# A nanobody interface with a Micrococcales VOC family protein

The target is a vicinal oxygen chelate (VOC) family protein from Micrococcales, or possibly one domain of it.

Target sequence: MFTGMLGNCTVSDVARAEHWYARLFGRSPDHRPMDGLLEWHLAPGYGVQVYCEPERAGHSTLVLEVADLDAQASRLLESGIEHYGPQPGGGARILQLQDPDGNRVVLASPLAGLAR

Starting nanobody: QVQLQESGGGLVQAGGSLRLSCTASGRTSDIKVMGWFRQAPGKDREFVAAILWSEGLTDNAGSVKGRFTISRDNAKNTVYLQMNSLKPEDTAVYYCAARDDLKYSGEKGYRYWGQGTQVTVSS

Backbone model:
């Protein structure tokens, strides 16, 4: 029985990544296990690790469900995270982002369009 | 509570190697990170290396990167610091430390500390 999940995004510079992900999540990291590792715990049982490993940086992908994709798109622009806005994807909508290392971060509506 | 016991310190010639061990006892299921700090005479204590207990992710200070390797043996509740290519500036008391709370960064996040083991690197 699985009881949780932490997604790992690999980055090349922790301070630069902290700045970007703090704007993505709207707050500072919840945990700082080591200088090279930051964590946001988004809900009980799941979260995101941002880990400094320059040799592997830029090849991670995260898909994050959000309640109100349009509100997030507006908030992110105001915070300085550029994007091309929400896109249709069959019965769902997504917002594609890239962090400073080129990791792909996708925000998705959890409506019927994400169900199979 | 958690108690930490270091071993493996000693005198070694420059260019040599030494392996430190630290065994945790007590409420070890609460440990989230174990690490090593060091303090040379007249200097502030500084971070050396740390390992995330559950996943094995590591972090090393720039000054020891490529020369020191932290590892762990989960079954023995033990962390190791393999120190290669030792230099006289590595001379210090080395402390094992552990965290059960990940909210704070840096040395302040480490609640449990060992007594320290002396490493002396002769030229």
């Amino acid at each position: 029985m699985f009881t949780g999940m932490l997604g790992n995004c690999t980055v090349s510079d922790v301070a630069r990544a902290e700045h970007w992900y703090a704007r993505l999540f709207g707050r500072s990291p919840d945990h700082r296990p080591m200088d090279g590792l930051l964590e946001w715990h988004l809900a009980p049982g799941y979260g995101v690790q941002v880990y400094c490993e320059p040799e592997r940086a830029g090849h991670s992908t995260l898909v994050l469900e959000v309640a109100d994709l349009d509100a997030q798109a507006s908030r992110l622009l105001e915070s300085g995270i550029e994007h091309y806005g929400p896109q249709p994807g069959g019965g769902a909508r997504i917002l594609q982002l890239q962090d400073p290392d080129g990791n792909r971060v996708v925000l998705a509506s959890p409506l019927a369009g994400l169900a199979r | 509570q958690v108690q930490l016991q270091e071993s493996g310190g000693g005198l070694v010639q420059a260019g040599g190697s030494l392996r430190l061990s630290c065994t945790a006892s007590g409420r070890t299921s609460d440990i989230k990170v174990m690490g090593w700090f060091r303090q040379a005479p007249g200097k502030d204590r500084e971070f050396v290396a740390a390992i995330l207990w559950s996943e094995g992710l590591t972090d090393n200070a720039g000054s020891v990167k490529g020369r020191f390797t932290i590892s762990r043996d989960n079954a023995k509740n033990t962390v190791y610091l393999q120190m290669n290519s030792l230099k006289p500036e590595d001379t210090a008391v080395y402390y094992c430390a552990a965290r059960d709370d990940l909210k704070y960064s840096g040395e302040k996040g480490y609640r449990y500390w060992g007594q320290g083991t002396q490493v002396t690197v002769s030229s």

The site comprises a target loop running from D30 to G36, the strand residues L6, N8, L37, E39, Q49 and Y51, and P54 in another loop. The nanobody meets it through its complementarity-determining regions, CDR1 to CDR3. Numbering is sequential along each chain and follows no antibody scheme. All structures and outcomes are computed predictions, with no assay behind them. Each variant is made from, and compared with, the best design so far, called the working design.

## CDR2 and the contacts around target P33

L52->I + L57->Y seems to hurt predicted binding severely. In the starting CDR2, L52 grazes target P33, M34, L37 and Q49, while L57 rests against target L37 and Y51. The variant cannot be placed reliably. Altered branching or a bulky phenol may disturb the fit, but their effects are inseparable here.

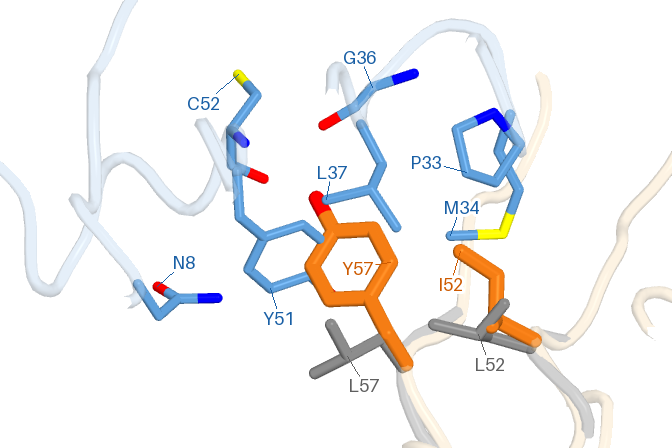
L52->I + L57->Y overlaid on the earlier pose near target M34, L37 and Y51, with old side chains gray, new ones orange and target residues blue. Throughout, dashed lines are the polar contacts of just the one model drawn; the discussion ignores those that don't recur across predictions.

Predicted affinity for the L57->R + L102->P + K103->R variant falls steeply, and no dependable complex emerges. In CDR3, L102 normally lies against target H31 and P33 and shares a backbone hydrogen bond with target R32, while K103 is peripheral. Proline could disrupt that pairing, and arginine at 57 brings charge to a hydrophobic contact.

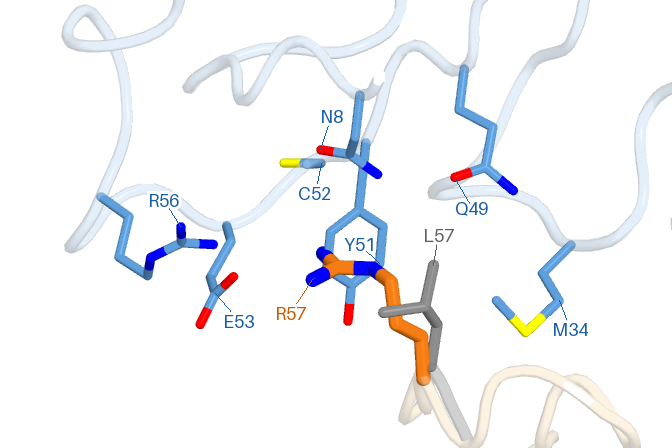
L57->R overlaid on the earlier pose near target Q49, Y51 and E53.

With L52->F + E55->I + T58->F, the modelled interface binds far worse and its geometry becomes uncertain. Binder E55 originally hydrogen-bonds to target Q49, and T58 makes a backbone hydrogen bond to target Y51. Isoleucine cannot reproduce the former bond, and the added rings may crowd CDR2.

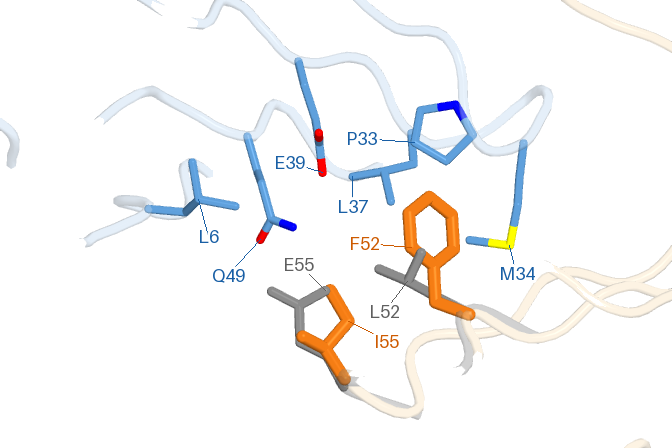
L52->F + E55->I overlaid on the earlier pose near target L37, E39 and Q49.

L57->Q + L102->R + K103->N amounts to a large downgrade in predicted binding. Leucines that cover target L37, Y51, H31 and P33 give way to polar side chains. Lost hydrophobic packing is a plausible cause, although there is no trustworthy pose to inspect.

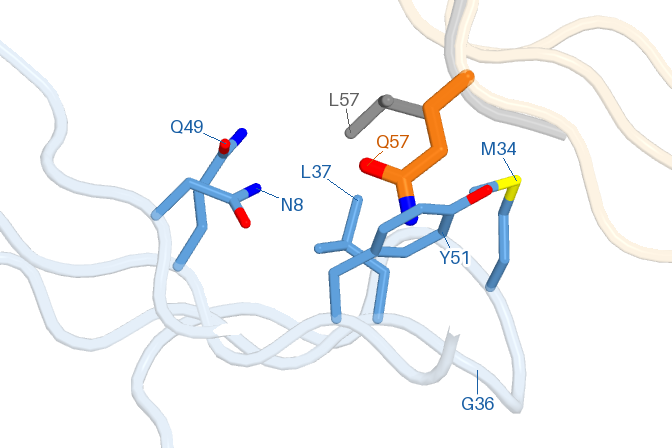
L57->Q overlaid on the earlier pose near target L37 and Y51.

Computed engagement of the target wanes sharply with V33->L + T58->A, leaving the binding mode unresolved. V33 in CDR1 sits against target P33, where a longer leucine may fit poorly. Alanine, meanwhile, trims the CDR2 residue bonded to target Y51.

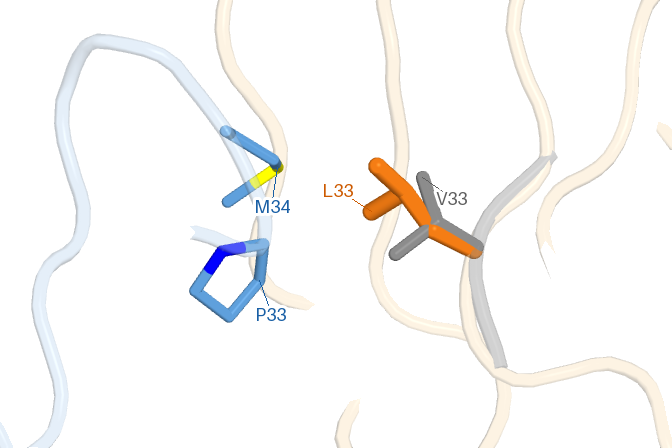
V33->L overlaid on the earlier pose beside target P33 and M34.

The calculations indicate that T58->S alone disfavors complex formation, again without a reliable pose. Serine keeps the hydroxyl and could still make the backbone bond to target Y51, so that contact does not explain the loss. Threonine's branched side chain may help hold CDR2 in an extended conformation.

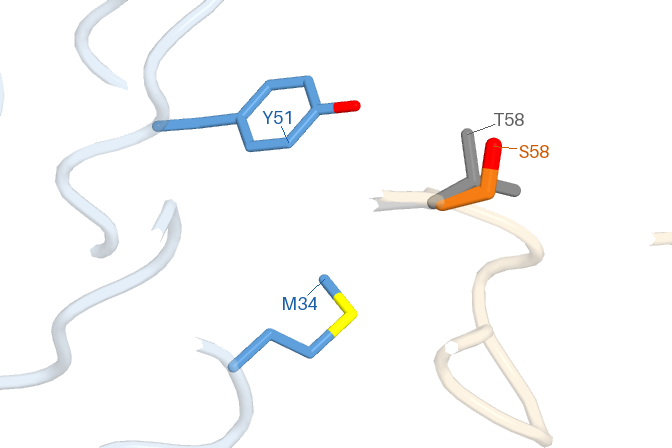
T58->S overlaid on the earlier pose near target M34 and Y51.

T58->N + K103->H appears to hurt modelled binding badly, and the nanobody's placement is uncertain. Binder K103 only brushes target D30 and R32 beforehand. Losing threonine's branching would fit the serine result, though histidine may also contribute.

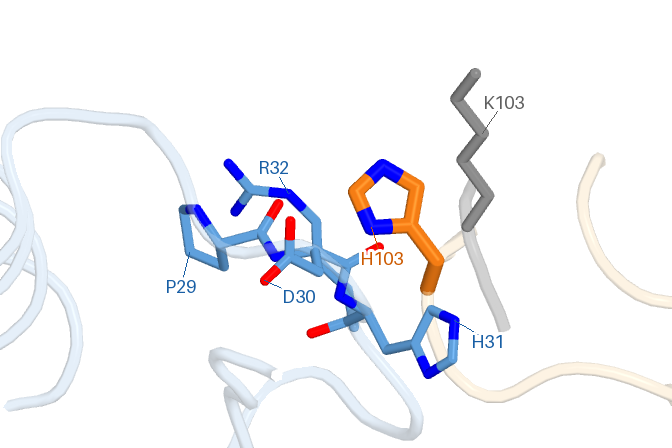
K103->H overlaid on the earlier pose near target D30, H31 and R32.

## The surroundings of target E39 and Q49

Predicted affinity for the E55->Q variant goes up. The original CDR2 glutamate hydrogen-bonds to target Q49 but lies close to the negatively charged target E39. Glutamine, similar in size but neutral, keeps the bond, so relief of repulsion is the likely benefit. This variant becomes the working design.

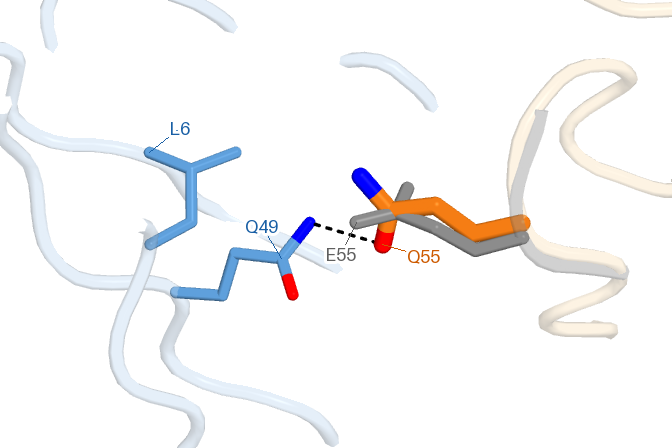
E55->Q beside target L6 and Q49.

With L57->F + L102->R, the modelled interface binds about as well as before. Binder F57 still covers target L37 and Y51, while R102 stays against target P33 and forms a salt bridge to target E39. Binder K103 takes over the contacts with target H31 and the R32 backbone, and L52 settles against target M34.

Losses may offset these gains: binder V33 slips from target P33, and binder R99 and S105 lose their contacts with target R32. The pair is not kept.

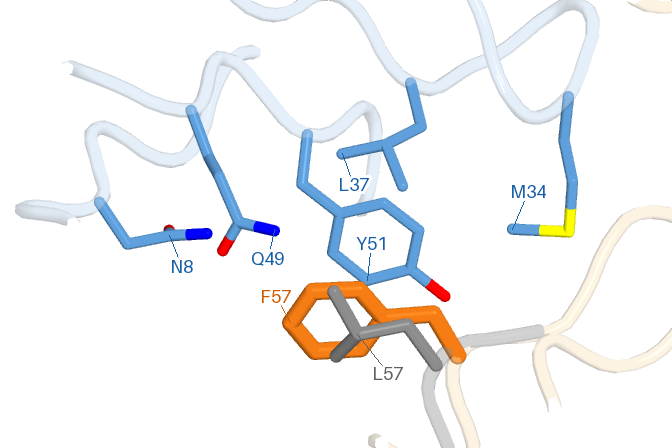
L57->F beside target L37 and Y51.

R99->K + L102->R can be regarded as an upgrade to predicted binding. Binder R102 again bridges to target E39, while K99 keeps the hydrogen bond to the target backbone at P33 but not at R32. Binder K103 and S105 now both pair with that R32 backbone, and K103 leans on target H31. Complementary charge and fuller backbone pairing probably help, but neither substitution is tested alone. Both enter the working design.

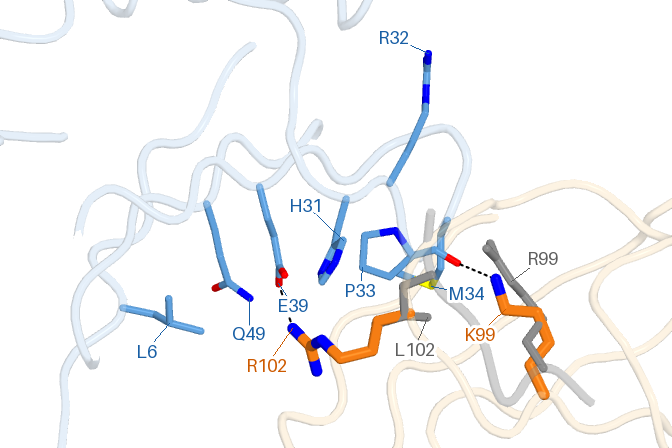
R99->K + L102->R near target R32, P33 and E39.

## The target's R32–D35 segment and the interface periphery

Computed engagement persists essentially unchanged with D100->T. Neither side chain at this CDR3 position touches the target steadily, which is consistent with its charge mattering little. The working design retains D100.

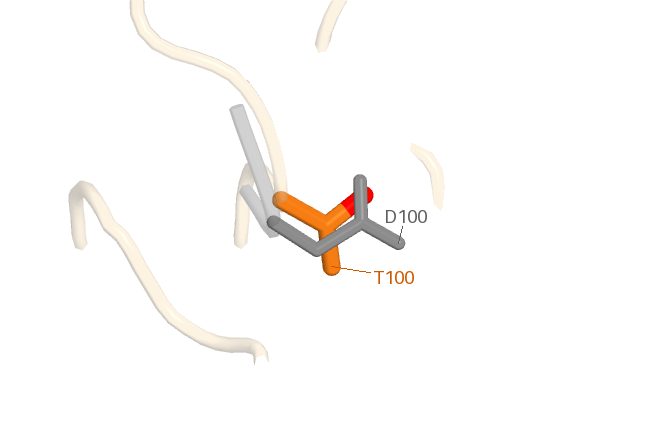
D100->T, with no target residue close enough to draw.

The calculations indicate that V33->S + I51->F strongly disfavors complex formation, and they yield no credible arrangement. In the working design both residues only skim target M34, with V33 also near target P33. Such light contacts hardly explain the loss, which may instead reflect altered packing beneath the binder's loops.

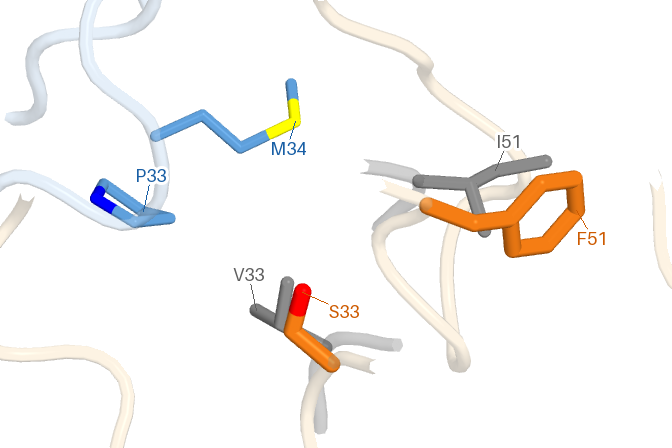
V33->S + I51->F near target P33 and M34.

I51->L + R102->G + S105->V seems very damaging to predicted binding, and the pose is unresolved. Glycine cannot bridge to target E39. Valine lacks the hydroxyl of binder S105, which nestles among target R32, M34 and D35 and hydrogen-bonds to the last. Either loss could matter, as could the reshaped side chain at 51.

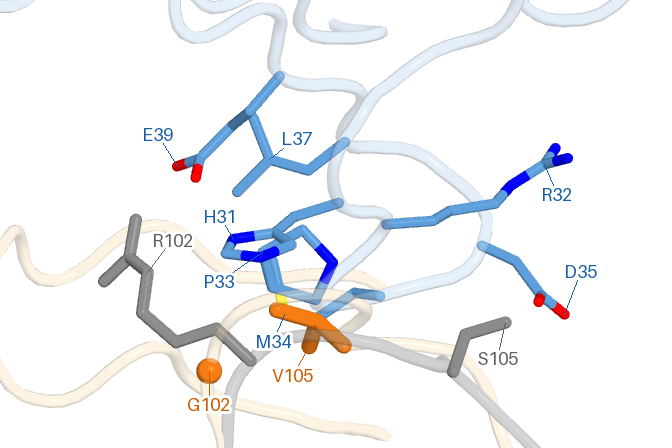
R102->G + S105->V overlaid on the earlier pose near target R32, D35 and E39.

Predicted affinity for the K99->F + R102->K + Y104->D variant drops greatly, with no reliable complex. Phenylalanine cannot replace lysine's hydrogen bond to the target P33 backbone, and lysine at 102, though still positive, may reach target E39 less well. Aspartate adds charge where binder Y104 lightly meets target R32 and P33. No single cause is isolated.

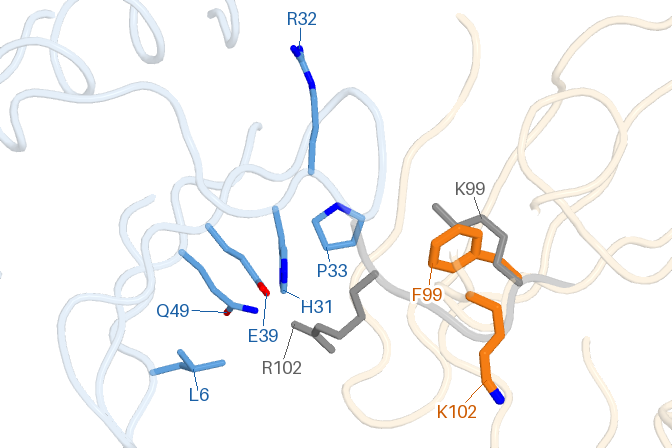
K99->F + R102->K overlaid on the earlier pose near target P33 and E39.

With binder substitutions D30->S + K32->E + G109->Y, the modelled interface binds better. Positions 30 and 32 in CDR1 and 109 in CDR3 make no steady target contact before or after, so direct contacts do not explain the gain. Loop conformation or longer-range electrostatics may be involved. All three are carried forward.

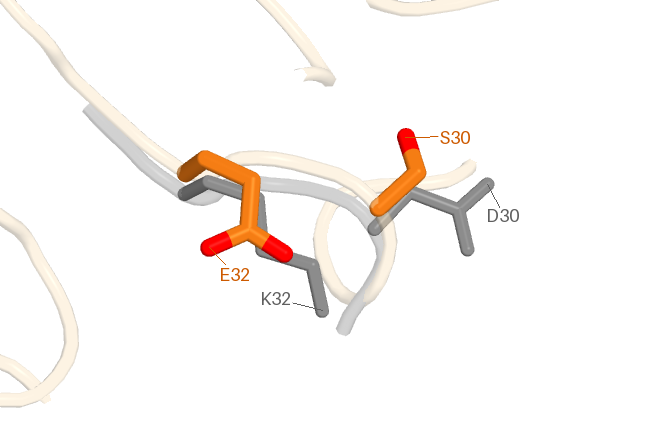
Binder D30->S + K32->E, with no target residue close enough to draw.

A50->M + S105->H represents a large downgrade in predicted binding. M50 in CDR2 still meets target M34, and H105 still hydrogen-bonds to target D35, but position 105 loses its packing and backbone bond with target R32. Binder V33 also parts from target P33, L57 from target L37, and D59 from the target D35 backbone. The larger side chains may wedge the surfaces apart, and neither is kept.

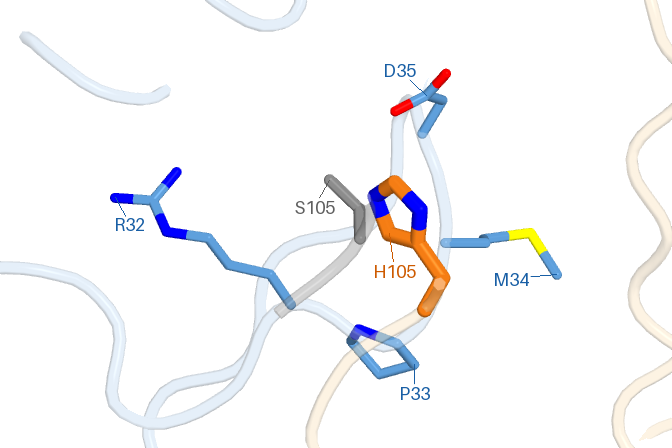
S105->H beside target R32, P33, M34 and D35.

## The interface as a whole

The best design carries D30->S + K32->E + E55->Q + R99->K + L102->R + G109->Y. It is predicted to bind far better than the starting nanobody, with a confidently modelled interface.

Final sequence: QVQLQESGGGLVQAGGSLRLSCTASGRTSSIEVMGWFRQAPGKDREFVAAILWSQGLTDNAGSVKGRFTISRDNAKNTVYLQMNSLKPEDTAVYYCAAKDDRKYSGEKYYRYWGQGTQVTVSS

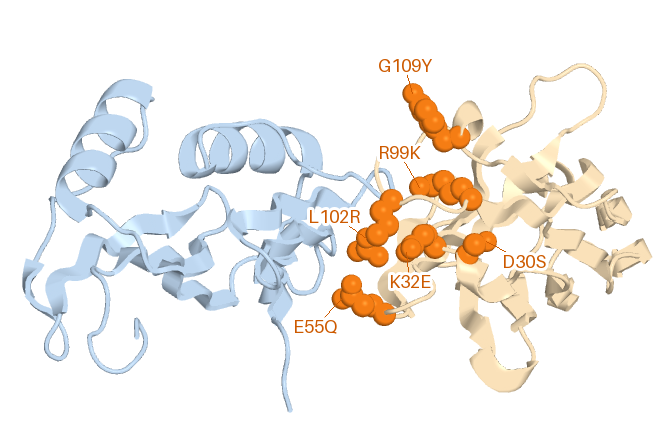
The final complex, with the target pale blue, the binder pale orange and side chains that differ from the start as orange spheres.

The predictions favor a binder that follows the backbone of the target loop and encloses its P33 and M34. Binder R102, K103 and S105 pair with the backbone of target R32, K99 bonds to that of target P33, and D59 to those of target D35 and G36, despite the like charge on D35. Binder V33, A50 and L52 supply small or medium nonpolar side chains around target M34.

Over the strands, the predictions favor a neutral hydrogen-bonding residue at binder position 55 for target Q49, and arginine at 102, accompanied by K99, for target E39. Position 57 suits a hydrophobic side chain against target L37 and Y51, and 58 does best as threonine.

They argue against negative charge beside target E39, replacing binder T58, and enlarging binder positions 50 and 105 together. Polar residues at 57 also look unfavorable, although that evidence comes only from combined substitutions.